Antibody mutations against bacterial ribosomal protein bS20

A lone histidine, in a loop beside a helix rich in lysine and arginine, marked the site addressed by this antibody Fv. The target was bS20, a protein of the bacterial small ribosomal subunit. All structures and outcomes here were computed by a model, and none was measured.

Target sequence: MANHASAIKRHKQSEKRRARNASVKSTLRTAVKKVRESVEAGSADEAKTNLKSAISELGKAASKGVLHKKNASRRIARLSKQVHAKTK

Starting Fv: VH: EVQLVESGGGLVQPGGSLKLSCAASGFTFSSYDMNWVRQAPGKGLEWVARIYSKSYNYDTYYADSVKDRFTISRDDSKNTAYLQMNNLKTEDTAVYYCARTEFSSPDDSYYWGQGTLVTVSS VL: QTVVTQEPSLTVSPGGTVTLTCGSSTGAIGDDHDVNWVQQKPGQAPRGLIGSTGTRLSGTPARFSGSLLGGKAALTLSGVQPEDEAEYYCLLLEDEPDVFGGGTKLTVL

Computed backbone of the complex, before any changes:
């Protein structure tokens, strides 16, 4: 068992990491939603712009350990395919 | 034909240890991520751990309920994944399934073994 | 701490149609998510049915279809057979850790 001071420090760091991870996930969801909305609206230029933003947020989530890099790459590929089909 | 065969389950007292094995055949094991999923008696499925393929540096992830007590590993030369379970608790009693995933196509979805029973009881 | 919610139980007559749903506590399930549907019959290991949200896996009968419906994943069985009586789990693969739903017990009467 860690000593009392170490246990308190680990708990406080865990709470801070959870708050950051939730914020990163929320920002990511917003970016992905914008891609989906612009694809549905038929706005090819807007969809391409939103895709770049979503790719950036997925990369950020991976670098912060919120998502594994393989997960992020797969989601990027799925979103890119969706946008490509729309701009055809 | 794809097969995943779990072994190493059994009866163990609380605080004890077990090591599970998952022997794979019928596919290129080194290209797939491997998972352990458990099911307590009468309960649903609970994801336990994942180990990514060599291409992703064998990165590992764990459910909070088992973190620091369980260790997932693999030996690609033996086509086998492992789950070392330490400091076992009664709530760890379950059938443990190994499963492969790769997330690149529908055919790479969760593909399941038959399971091995772990009972943690005084 | 994502929670995935499914109907605890559903009943359908042979030949009928039923839709099982899968919702996430963190928001709408969308196209960037990968949803698997898994069937488990009593005393058996789980078996994959649907991958990539809507693609039938090898050996899955055509009466099973997967889709997105109103921000949830959905599994629709059309022309249900007695052998479809089982527990059905959805699994979200895009969030880490992977999250299983609580399962839906489907009774065919």

Numbering runs sequentially along each chain, without an antibody scheme. At the start, heavy-chain Y52, Y56, D59 and Y61 surrounded that histidine, target H68, while heavy-chain D33 paired with target K70. Light-chain D32 and D34 formed salt bridges with target R75 and R74, respectively.

1. Light-chain G30Y/D31P/L93I raised predicted affinity and became the running best. In CDR-L1, tyrosine lay against target R36, which glycine had only grazed. Proline kept the contact with target Q82 and added a backbone hydrogen bond to target R78. In CDR-L3, isoleucine retained leucine's backbone bond to target R74, while nearby E96 lost its bond to the backbone of target H68. The CDR-L1 gains were a plausible cause, but this mutant could not separate the three mutations.

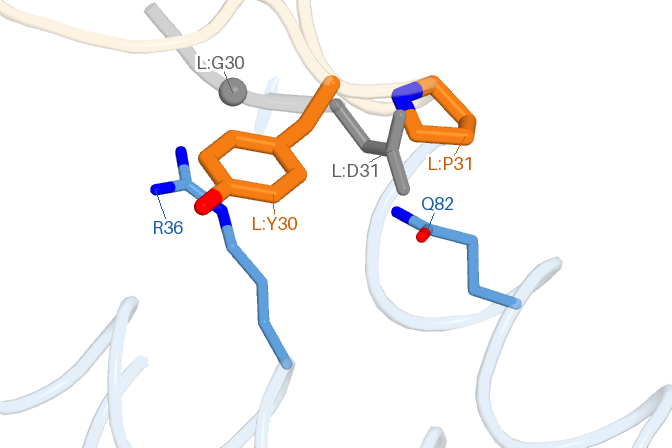
Light-chain D31P and G30Y near target R36 and Q82, with old side chains gray, new ones orange and target residues blue. These views use one predicted model apiece and draw its polar contacts as dashes; the text follows the consensus of the predictions, so the two can differ.

2. Light-chain E96L left predicted affinity about the same and was not kept. The CDR-L3 glutamate had brushed target K25 and N71, and leucine brushed only N71. Heavy-chain Y52 gained a hydrogen bond to target N71, without evident benefit.

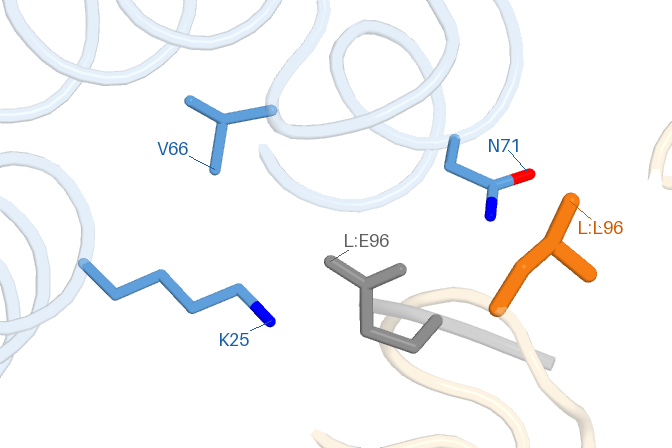
Light-chain E96L with target K25, V66 and N71.

3. Light-chain H33Q was more likely to bind, by the model, and became the running best. Both histidine and glutamine at this CDR-L1 position made a backbone hydrogen bond to target R78, and light-chain P31 lost its own bond to that arginine. These contacts did not explain the gain.

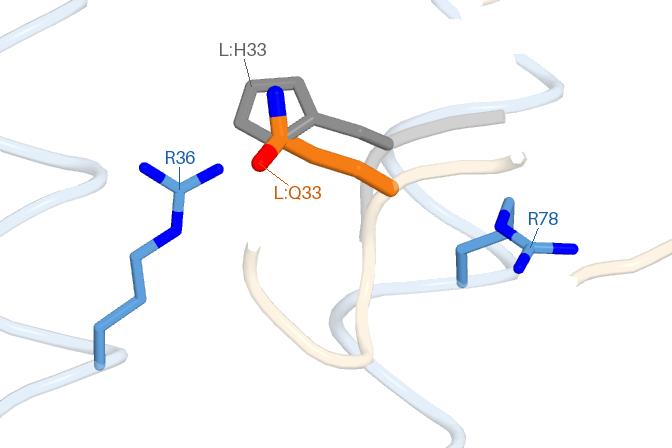
Light-chain H33Q with target R36 and R78.

4. Heavy-chain Y52D lowered predicted affinity sharply and was discarded. The CDR-H2 tyrosine had rested against target H68 and K70, whereas the mutant could not be placed reliably. An acid might seem suited to a neighbouring lysine, but its charge apparently could not replace the ring's broad surface.

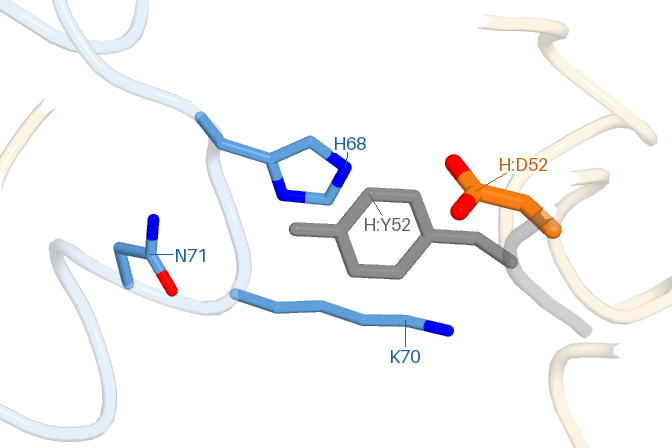
Heavy-chain Y52D with target H68, K70 and N71.

5. With light-chain S52W, predicted affinity was essentially unchanged, and the running best stood. Tryptophan in CDR-L2 leaned on target R78, which serine had scarcely reached, and light-chain D34 gained salt bridges to target R74 and R78. However, light-chain D32 and Q33 lost their backbone bonds to R78, so gains and losses may have cancelled.

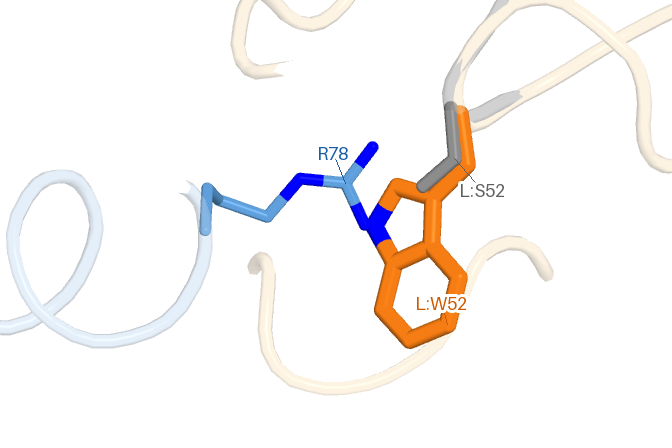
Light-chain S52W with target R78.

6. Heavy-chain Y56D/D59H with light-chain P31Q was far less likely to bind, by the model, and was dropped. Heavy-chain Y56 had covered target H68 and K70, heavy-chain D59 had hydrogen-bonded to H68, and the proline had met target Q82. No dependable arrangement emerged for the mutant. With both ends of the interface altered, no single mutation could be blamed.

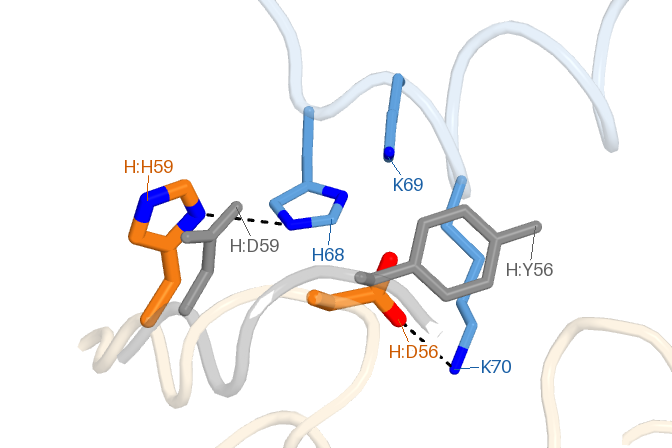
Heavy-chain Y56D and D59H with target H68, K69 and K70.

7. Heavy-chain Y52Q with light-chain Q33N/D95T gave much lower predicted affinity and was set aside. The mutations removed the ring beside target H68 and K70, shortened a residue whose backbone bonded to target R78, and neutralized a CDR-L3 aspartate that had touched target L67 and paired with R75. Losing the ring or the salt bridge could have mattered, but the new complex was too uncertain to interpret.

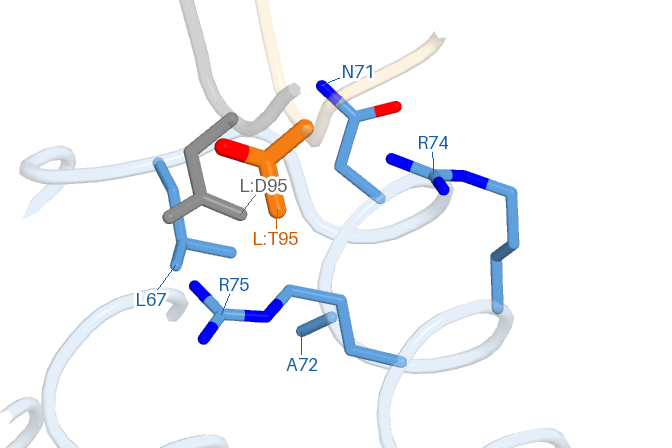
Light-chain D95T, laid onto the earlier design's pose, with target L67, N71, A72, R74 and R75.

8. Heavy-chain Y56E lowered predicted affinity and was not carried forward. Glutamate still lay against target H68 and K70, as tyrosine had, but gained no salt bridge to the lysine. A flat ring probably fitted that surface better than a flexible, charged side chain.

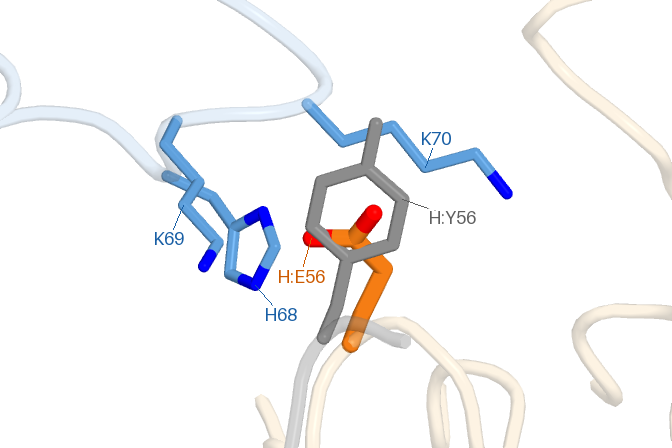
Heavy-chain Y56E with target H68, K69 and K70.

9. Light-chain P31D, a return to the starting residue, made binding much less likely in the model, so proline stayed. Aspartate kept the contact with target Q82 and added a salt bridge to target R36 and a backbone bond to R78. Light-chain T26 and Y30 also gained contacts. Meanwhile, light-chain D32 lost its salt bridge to target R36 and its hold on R78. Proline, which restricts the backbone, may have held the loop in a shape that positioned D32.

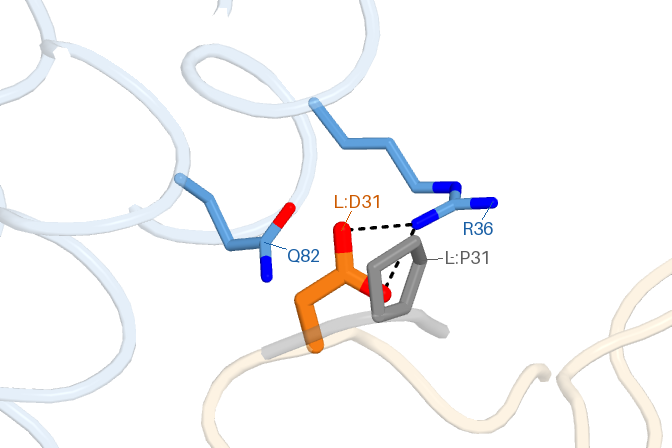
Light-chain P31D with target R36 and Q82.

10. For heavy-chain Y52F with light-chain Q33Y/E94I, predicted affinity was lower, and the running best remained. Phenylalanine preserved the ring contacts with target H68 and K70. Light-chain positions 33 and 94 exchanged backbone bonds to target R78 and R74, respectively, for glancing contacts, and light-chain D95 let go of target L67 and R75. These light-chain losses seemed to outweigh new salt bridges from light-chain D32 and D34, although a cost from the missing tyrosine hydroxyl could not be excluded.

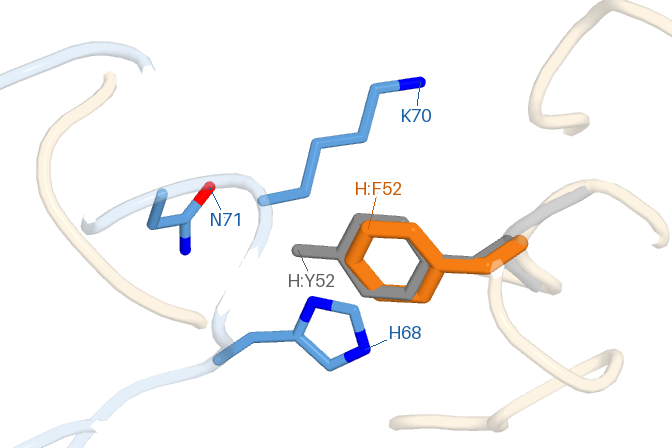
Heavy-chain Y52F with target H68, K70 and N71.

11. Heavy-chain Y52S with light-chain Y30Q/E96Q was rejected, with far lower predicted affinity. One tyrosine had lain against target H68 and K70 and the other against target R36, while the glutamate had no stable partner. The model found no trustworthy placement for the mutant, plausibly because smaller polar side chains had replaced both rings.

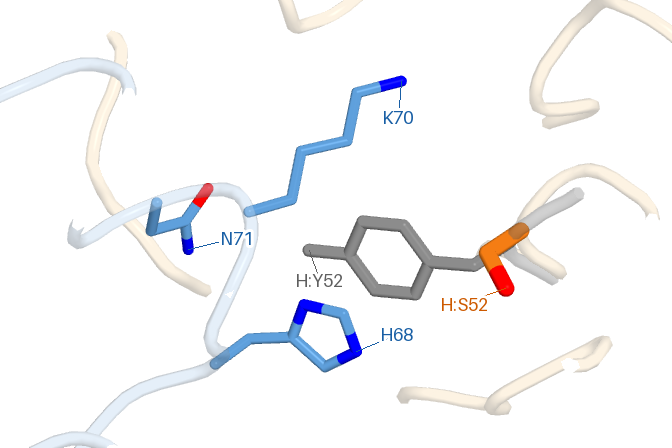
Heavy-chain Y52S, laid onto the earlier design's pose, with target H68, K70 and N71.

12. Light-chain E96L, now on a background carrying light-chain H33Q, gave higher predicted affinity and became the running best. Glutamate had made no lasting contact, and leucine only skimmed target N71. At target R74, a salt bridge from light-chain D34 appeared and a backbone bond from light-chain E94 disappeared. The benefit was perhaps indirect and dependent on background, since the same mutation had been neutral in mutant 2.

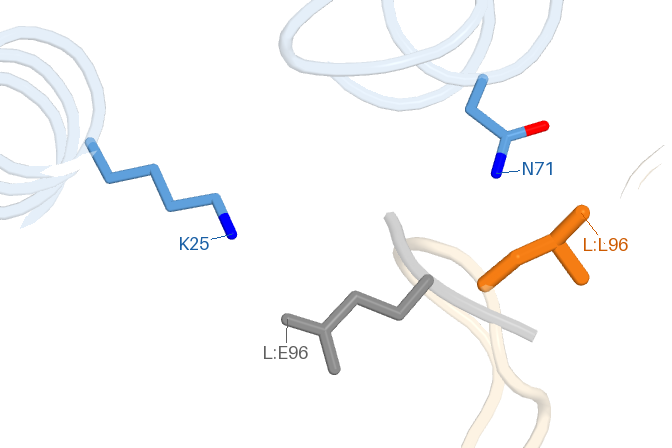
Light-chain E96L with target K25 and N71.

13. Light-chain P31R/D32E/D34P cut predicted affinity steeply and was not kept. Arginine still met target Q82, but brought positive charge to a basic surface. Glutamate touched only target V32, where the shorter aspartate had engaged target R36, R78 and L79. Proline at light-chain 34 stayed against target R78 but could not form the salt bridge to R74. Light-chain Q33 and E94 also lost contacts, suggesting a wider disturbance around the target's arginines.

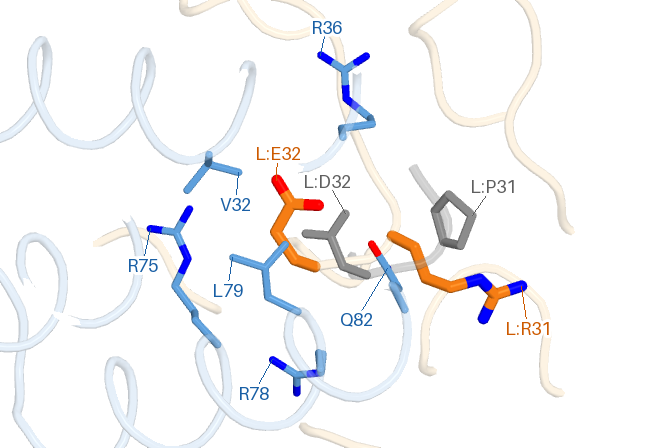
Light-chain D32E and P31R with target V32, R36, R75, R78, L79 and Q82.

14. Heavy-chain S104K with light-chain Y30G/E94Q was, by the model, much less likely to bind and was discarded. Neither serine nor lysine in CDR-H3 held a steady contact. Glycine gave up most of the tyrosine's contact with target R36. Glutamine stayed against target R75 and kept the backbone bond to N71, but lost glutamate's salt bridges to target R36 and R75. New salt bridges elsewhere apparently did not compensate, though the individual costs remained unresolved.

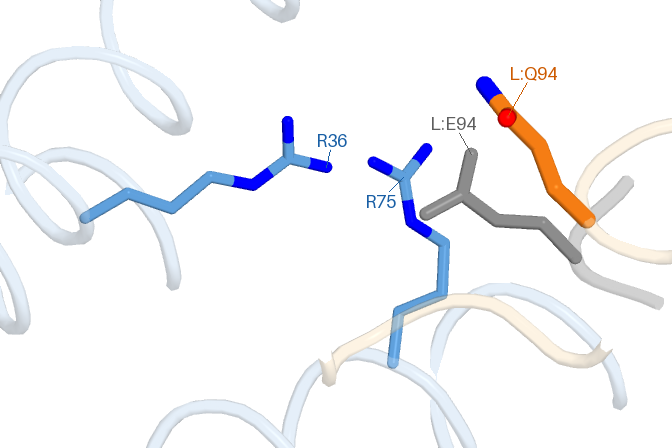
Light-chain E94Q with target R36 and R75.

15. Heavy-chain Y52H gave far lower predicted affinity and left the running best in place. Tyrosine had contacted target H68 and K70 and hydrogen-bonded to N71, whereas histidine held no steady contact. The Fv shifted, and heavy-chain D33 lost its salt bridge to target K70. A smaller, more polar ring seemed unable to anchor this region.

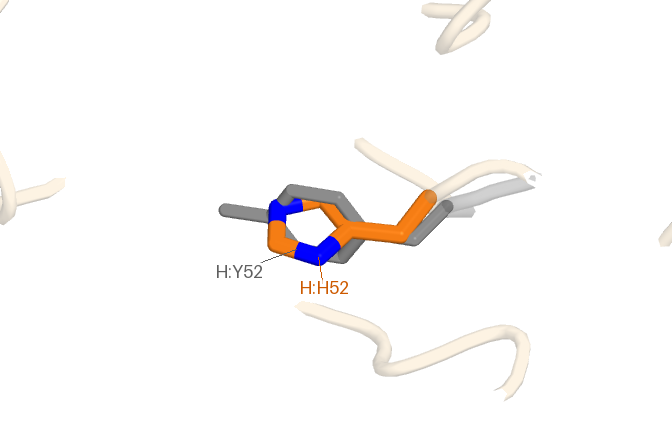
Heavy-chain Y52H, with the old binder laid onto the new pose and no target residue close enough to draw.

The best design overall was mutant 12, carrying light-chain G30Y/D31P/H33Q/L93I/E96L and an unchanged heavy chain. Its predicted affinity was far higher than that of the starting Fv, and its interface was modelled with moderate confidence.

Final Fv: VH: EVQLVESGGGLVQPGGSLKLSCAASGFTFSSYDMNWVRQAPGKGLEWVARIYSKSYNYDTYYADSVKDRFTISRDDSKNTAYLQMNNLKTEDTAVYYCARTEFSSPDDSYYWGQGTLVTVSS VL: QTVVTQEPSLTVSPGGTVTLTCGSSTGAIYPDQDVNWVQQKPGQAPRGLIGSTGTRLSGTPARFSGSLLGGKAALTLSGVQPEDEAEYYCLLIEDLPDVFGGGTKLTVL

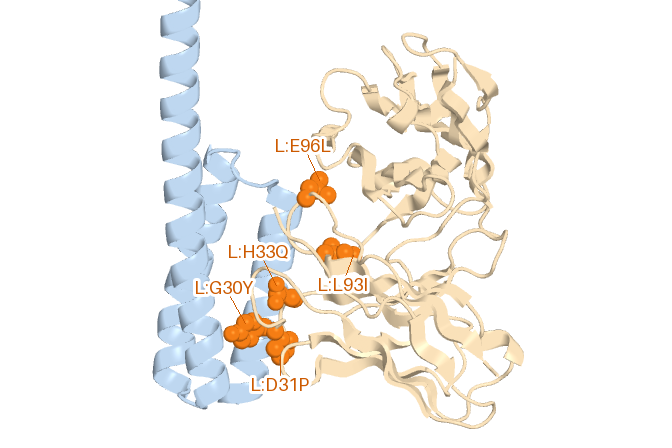
The whole final complex, with the target pale blue, the binder pale orange and side chains that differ from the start as orange spheres.

Around target H68 and K70, the predictions favored tyrosines at heavy-chain 52 and 56. At position 52, only phenylalanine among the replacements preserved the ring contacts, and it was never tested alone. Heavy-chain D33, D59, Y61 and F103 supplied further contacts, though none was varied in isolation.

Against target R36, R74 and R75, the predictions favored acidic side chains at light-chain 32, 34, 94 and 95, with tyrosine at 30, on evidence from contacts and combined mutations. Single mutations supported light-chain proline at 31, glutamine at 33 and, with that glutamine present, leucine at 96. The things to avoid were trading interface rings for smaller polar residues and adding acids merely because the target was basic: an acid at heavy-chain 52, heavy-chain 56 or light-chain 31 lowered predicted affinity each time.